Target, L-fuculose phosphate aldolase from Gammaproteobacteria (possibly just one domain of it): MERNKLARQIIDTCLEMTRLGLNQGTAGNVSVRYQDGMLITPTGIPYEKLTESHIVFIDGNGKHEEGKLPSSEWRFHMAAYQSRPDANAVVHIMPFIARQFPFLTDRSPLFTT

Starting design, a 75-residue minibinder: MKKRRRVDFIFDEGTAITQERAREIARILLEIPSLKNFNINIIASQKNAELLKEAFKEYGIEDDDGIRIIRVEEL

This is the structural model for those sequences.
């Protein structure tokens, strides 16, 4: 599959995860296996701002494209691919941190699903 | 006999999730359209993996073809 198509799949997955409440903001990161390495989400860019060119390639030696900053968790993804050779994609999700929304109760919680 | 692609969802160590959150995660993963064509591994700590397995069972999903829940023992 061509790089730009894979990059778009990464972005669409990130957007769906956020829309459905699986993660918060930029708390998760997504990669797909590509060539001898992977394509992975960048650090510090909100998902709604992502373009295909923001997605970072890291080769099988851990070398990433100059001038691009991959997710700080990229080593975790690479290790996952090495321990699970049949994986074609990795989604790393931070646990949801239970939060009190006091403005919604006393100020009542206003919570939409 | 074409091999379906596989995605690993790795839920990192943190605080243990609640059963209600595990149900929500299961619901969400079953609703994402881009995942319909993947075999899915869900990798989590032992405690969270048990909660997620129970949540998927409530939706009629068992460990088999399509969705498998795996304890992260080493990585």
């Amino acid at each position: 599959m061509e790089r730009n198509k894979l990059a778009r799949q990464i972005i669409d997955t990130c957007l769906e995860m956020t829309r459905l409440g699986l993660n918060q903001g930029t708390a998760g990161n997504v990669s797909v296996r590509y060539q001898d390495g992977m394509l992975i989400t960048p650090t510090g860019i909100p998902y709604e701002k992502l373009t295909e060119s923001h997605i970072v390639f890291i080769d099988g030696n851990g070398k990433h494209e100059e001038g691009k900053l991959p997710s700080s968790e990229w080593r975790f993804h690479m290790a996952a691919y090495q321990s699970r050779p049949d994986a074609n994609a990795v989604v790393h999700i931070m646990p949801f941190i239970a939060r009190q929304f006091p403005f919604l109760t006393d100020r009542s919680p206003l919570f939409t699903t | 006999m074409k091999k379906r692609r596989r995605v690993d969802f790795i839920f990192d160590e943190g605080t243990a999730i609640t059963q209600e959150r595990a149900r929500e995660i299961a619901r969400i993963l079953l609703e994402i359209p881009s995942l319909k064509n993947f075999n899915i591994n869900i990798i989590a700590s032992q405690k969270n993996a048990e909660l997620l397995k129970e949540a998927f069972k409530e939706y009629g999903i068992e460990d088999d073809d399509g969705i498998r829940i795996i304890r992260v023992e080493e990585l």

The site centred on the target strand running from A89 to I93. The binder's first strand lay alongside it, with R6, D8, I10 and the adjoining D12 making backbone hydrogen bonds to target N88, A89, V91 and I93. Binder R6 and D8 also formed salt bridges with target D86 and R84, respectively. Nearby, the binder's first helix and the loop after it covered target E16, L20, G21 and L22. All structures and binding outcomes here are computed predictions, and none comes from an experiment.

The first mutant was G14R/T15V, in the loop after the binder's first strand, where neither original residue had a steady contact with the target. The predicted effect was positive. R14 packed against target P95, and V15 against M94 and P95. Binder D12 also reached P95, although it stopped packing on target H92, and binder F11 lost target L22. The loop probably gained by covering a nonpolar patch, but the credit cannot be divided between the edits. Both were carried forward in the running best.

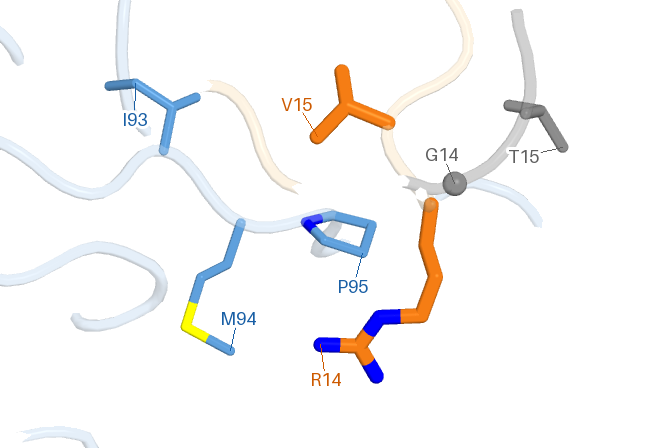
G14R/T15V near target I93, M94 and P95, with the old binder laid onto the new pose; in the close-ups, old side chains are gray, new ones orange and target residues blue. Each close-up shows one of several predicted models, with close polar atoms joined by dashes; a bond that most other predictions lack is treated as absent in the text.

I32V/P33K changed the loop after the first helix. Binder I32 had rested on target E16 and L20, while P33 only grazed E16. This pair was computed to be strongly unfavorable, and the binder could no longer be placed reliably on the target. A shorter side chain at 32 may have covered the target helix less well, or the loop may have needed the rigidity of proline. Either edit could have been responsible.

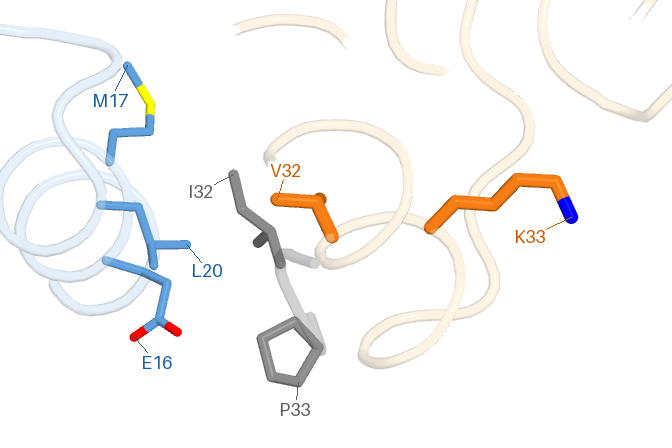
I32V/P33K laid onto the earlier design's pose, beside target E16, M17 and L20.

L35E, further along that loop, replaced a leucine with no consistent target contact. Its predicted effect was strongly negative, and no dependable binding position emerged. Interface contacts do not explain this. One possibility is that the leucine supported the binder's own fold, a job for which a charged glutamate is poorly suited.

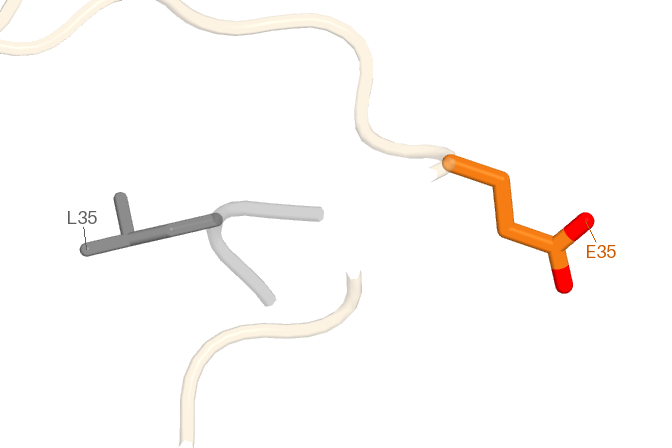
L35E laid onto the earlier design's pose, with no target residue close enough to draw.

In I10A/I28Y, one edit fell on the binder's first strand and the other on its first helix. I10 had packed on target F76 and made backbone bonds to V91 and I93, while I28 had covered target L20, G21 and L22. The combination was computed to be unfavorable. A10 kept the backbone bonds and still touched F76, and binder D8 picked up target V90, but Y28 reached only L22. Alanine offers less nonpolar surface, and tyrosine may have fitted the helix site poorly, so both edits were suspects.

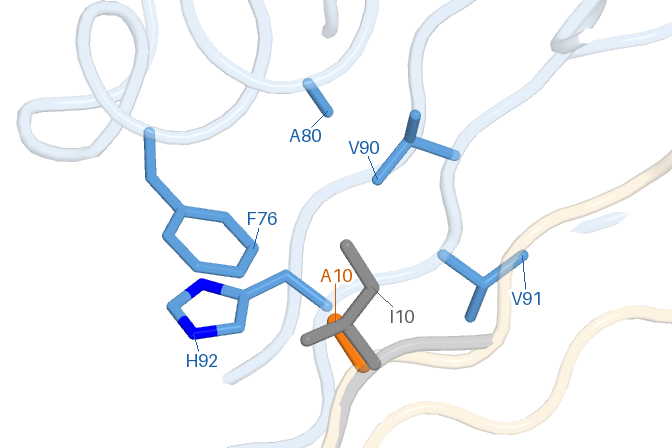
The I10A edit, with target F76, A80, V90, V91 and H92.

F11V/I28M paired a different replacement at 28 with an edit to binder F11, which had leaned on target I93. The predicted effect was negative. V11 touched I93 and P95, while M28 held target G21 and L22 but missed L20. Binder R14 found a salt bridge with target E73, yet binder D12 and R14 left P95, and V15 left M94. Loosening that loop's packing may have outweighed the new charge pair, though this mutant alone could not assign the blame.

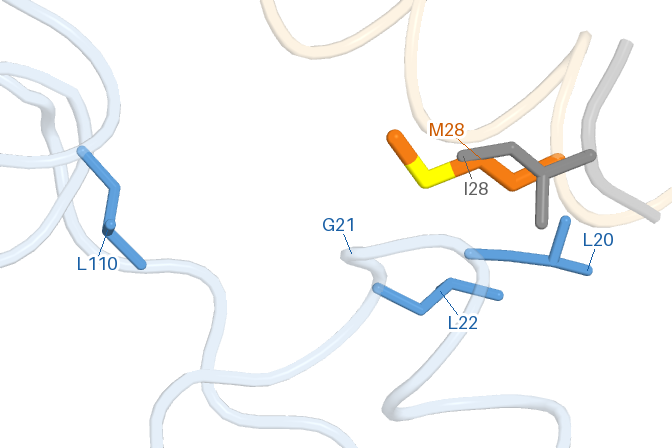
The I28M edit, with target L20, G21, L22 and L110.

F9Y added a hydroxyl to a binder strand residue that had packed against target L22 and V91. The edit was computed to be unfavorable. Y9 kept V91 and exchanged L22 for I93, while binder I28 lost target G21. These surroundings are largely nonpolar, so the hydroxyl probably found no good partner and may have disturbed the packing of the neighbouring helix.

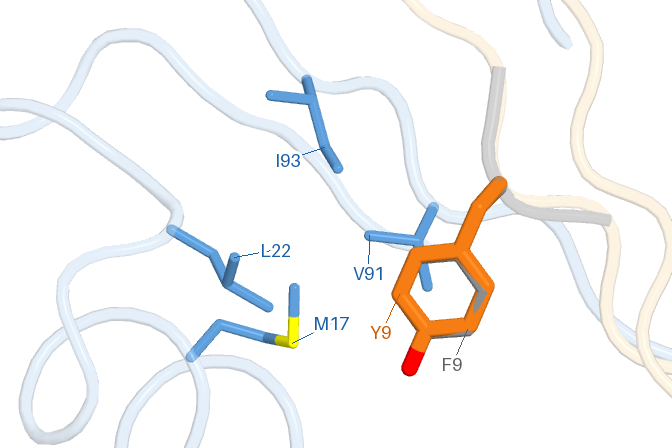
F9Y among target M17, L22, V91 and I93.

I32Y put an aromatic ring in place of the binder isoleucine lying on target E16 and L20. Here the predicted effect was negative by a wide margin. The binder shifted, and Y32 retained only L20. Binder F9 gained target M17, but binder D12 and R14 came off P95, V15 came off M94, and D12 ended up near the like charge of target E73. The ring was probably too bulky for the original arrangement, with consequences across the interface.

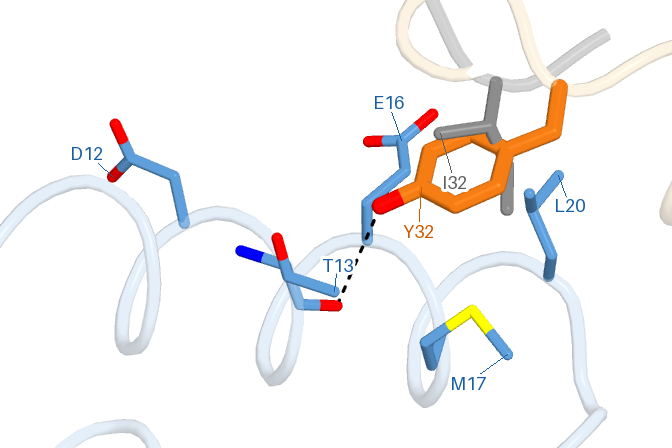
I32Y beside target D12, T13, E16, M17 and L20.

R21M edited a residue in the binder's first helix that had hydrogen bonded to the backbone of target G21. The predicted effect was neutral. Methionine could not make that bond and packed on target F101 instead, so a nonpolar contact seems to have roughly compensated for a polar one. The running best kept R21.

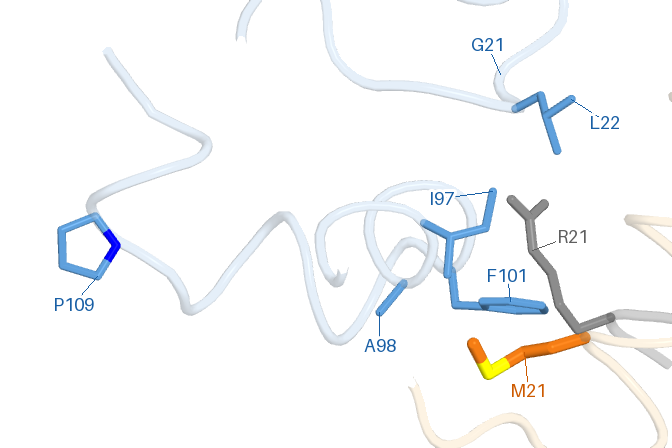
R21M, with target G21, L22, I97, A98, F101 and P109.

R6K swapped one positive side chain for another at the start of the binder's first strand. R6 had packed and formed a salt bridge with target D86, and had hydrogen bonded through its backbone to N88 and A89. The swap was computed to be favorable, and K6 joined the running best. Lysine preserved all those interactions. Elsewhere, binder R21 gained a bond to the backbone of target Q24, and binder I43 packed on target R84. The local contacts do not explain the gain, which may have come from a small change in how the binder was seated.

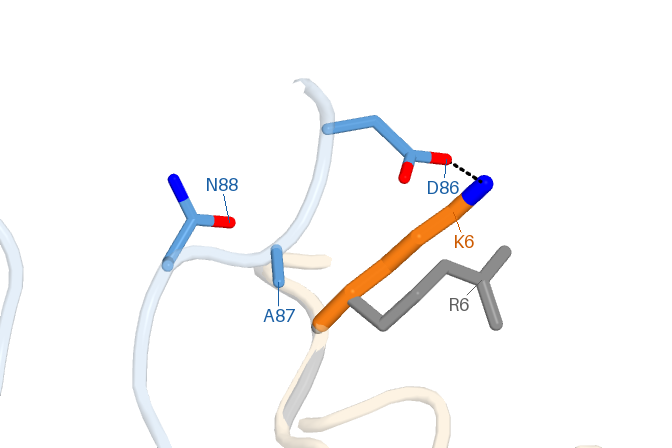
R6K next to target D86, A87 and N88.

L35E/I43F combined the glutamate at 35, where leucine had no regular target contact, with an edit in the binder's second strand, where I43 had touched target R84. The pair was computed to be highly unfavorable and left the binder's placement uncertain. L35E had done the same on its own, so the result said little about phenylalanine at 43.

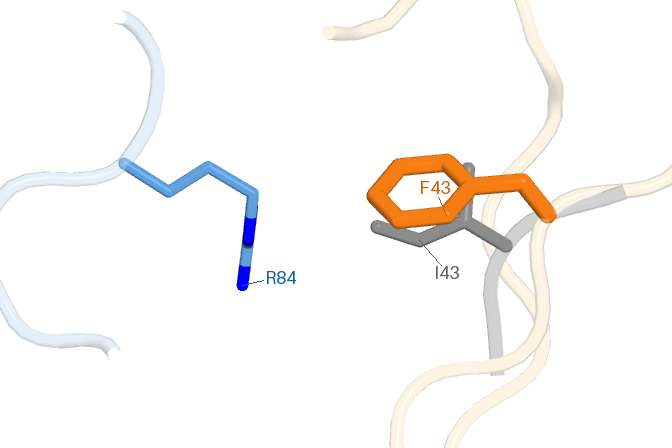
The I43F edit laid onto the earlier design's pose, near target R84.

D8V removed a charge from the binder's first strand. D8 had packed and formed a salt bridge with target R84, while its backbone paired with A89 and V91. The effect on predicted binding was negative. V8 kept the backbone bonds but lost R84, and binder R21 and I28 lost target Q24 and G21, respectively. Valine generally suits a strand, and binder R68 no longer sat close to the like charge of R84, but these advantages apparently did not make up for the salt bridge.

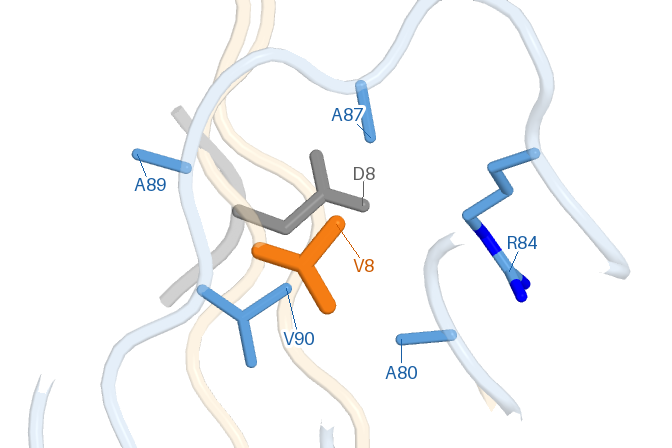
D8V, with target A80, R84, A87, A89 and V90.

D12L/N41E came next. Binder D12 had hydrogen bonded to target H92, paired with the backbone of I93 and packed on M94 and P95, whereas N41, in the second strand, had only brushed target R84. The predicted effect was severely negative, with no trustworthy arrangement of the complex. Leucine may have removed a useful polar contact or upset the turn out of the first strand, but glutamate at 41 could also have done the damage.

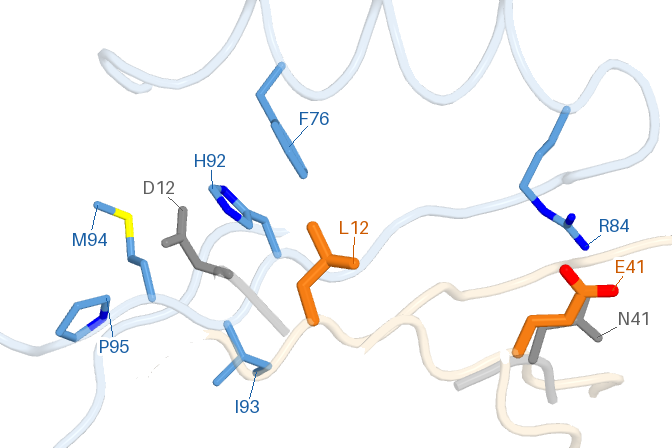
D12L/N41E laid onto the earlier design's pose, with target F76, R84, H92, I93, M94 and P95.

R27A shortened a side chain in the binder's first helix that had made only marginal contact with target L20. It was computed to be unfavorable. A27 had no steady target contact, and binder D12 lost target M94. Such small differences do not readily account for the result, and the arginine may have mattered through its charge or its interactions within the binder.

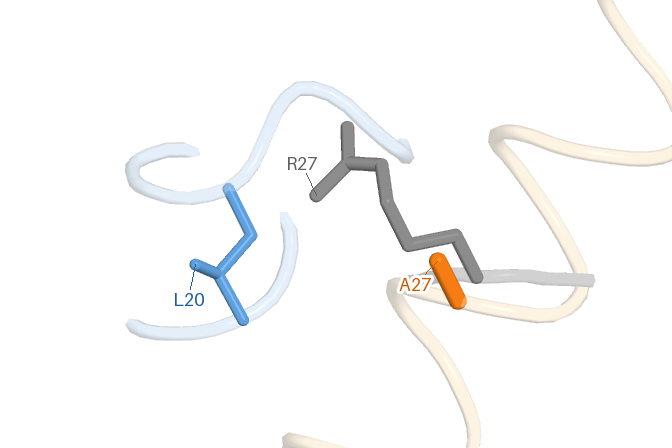
R27A near target L20.

R5P sat in the loop just before the binder's first strand, where arginine had packed on target N88. The predicted effect was positive, and the edit was carried forward. P5 still packed on N88. Binder I10 lost target V90, and the side-chain hydrogen bonds from binder D12 to target H92 and from binder R21 to target Q24 disappeared. Since no contact was added, a plausible explanation is that proline stiffened the entry into the strand.

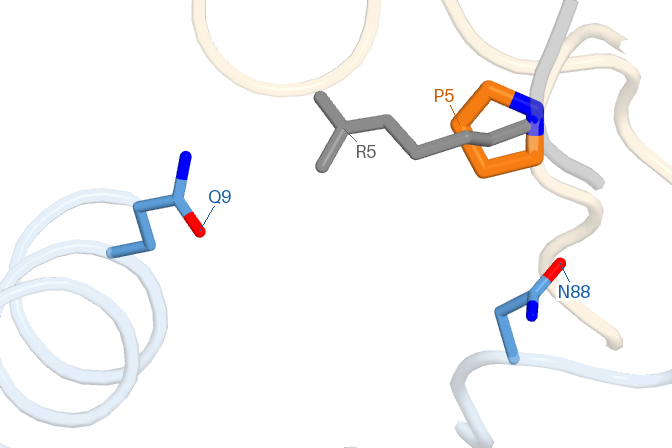
R5P, with target Q9 and N88.

D8V was then applied to the running best containing P5, in which D8 still held its salt bridge to target R84 and its backbone bonds to A89 and V91. This time it was computed to be very unfavorable. The backbone bonds again survived and the R84 interaction again vanished. Some packing appeared elsewhere, but binder V15, I28 and P33 lost target T26, G21 and E16, respectively. The agreement between the two backgrounds suggested that the charge pair helped to seat the binder.

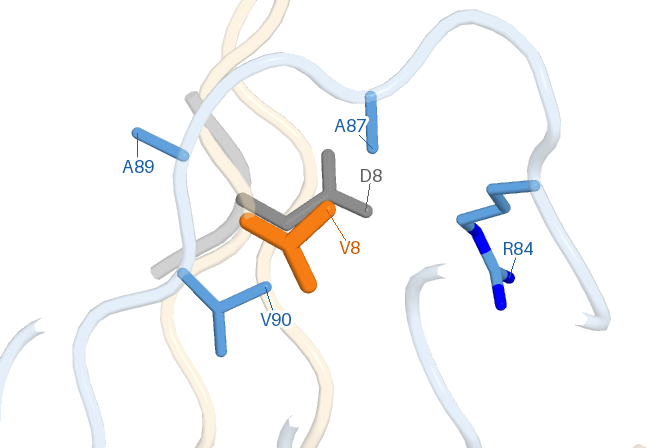
D8V in the P5 background, with target R84, A87, A89 and V90.

F11V by itself replaced the binder ring that had rested on target I93. Its predicted effect was negative. V11 touched I93 and P95, and binder D12 regained target H92, but D12 lost P95, V15 lost target T26 and I43 lost target R84. Both mutants containing V11 took binder D12 off P95, suggesting that the larger phenylalanine helped position the following loop. This edit could therefore have accounted for at least part of the loss with F11V/I28M.

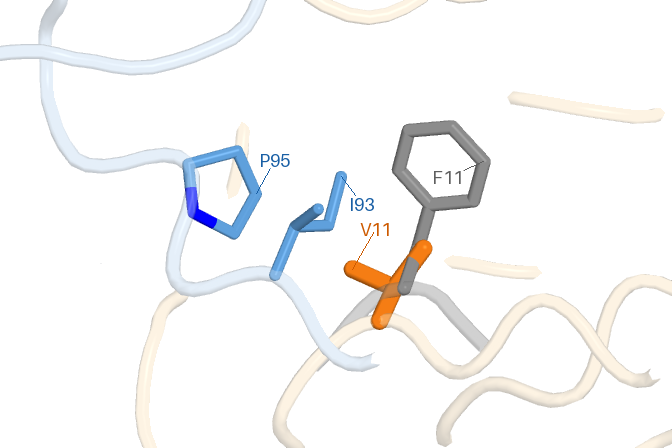
F11V beside target I93 and P95.

The best design overall carried R5P/R6K/G14R/T15V. Its predicted binding was far better than that of the starting design, and its interface was modelled with confidence.

Final sequence: MKKRPKVDFIFDERVAITQERAREIARILLEIPSLKNFNINIIASQKNAELLKEAFKEYGIEDDDGIRIIRVEEL

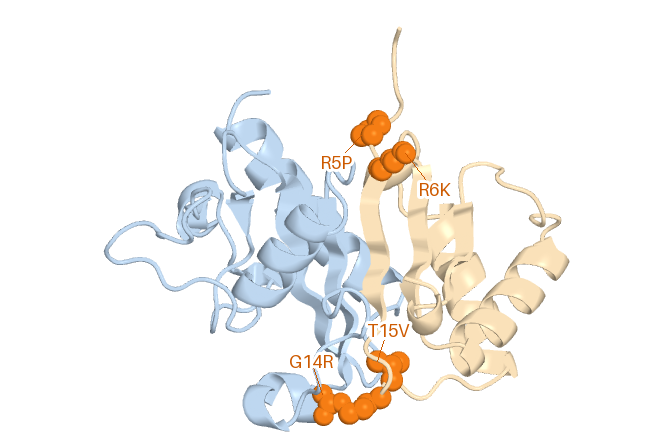
The whole final complex, with the target pale blue, the binder pale orange and the side chains that differ from the start shown as orange spheres.

For this target, the predictions favored a binder strand paired with target N88 to I93 through the backbones of binder positions 6, 8, 10 and 12. Pairing alone was not enough, since several poorer mutants kept it. The preferred strand had proline leading in at 5, lysine at 6 facing target D86, aspartate at 8 facing target R84, and phenylalanines at 9 and 11 against target V91 and I93. Beyond it, R14 and V15 were favored as a pair, covering target M94 and P95 and, in the final model, reaching T26, L104 and T105.

On the helix side, the predictions favored medium-sized nonpolar residues, with binder I28 over target L20 to L22 and I32 by target E16, while position 21 accepted arginine or methionine. The case for keeping binder I10, D12, I28 and P33 was less certain, because they were only edited in pairs. The edits the predictions argued most clearly against were removing the charge at 8, adding a hydroxyl at 9, shrinking 11 or 27, placing a bulky ring at 32, and putting glutamate at 35, even though that position made no steady contact with the target.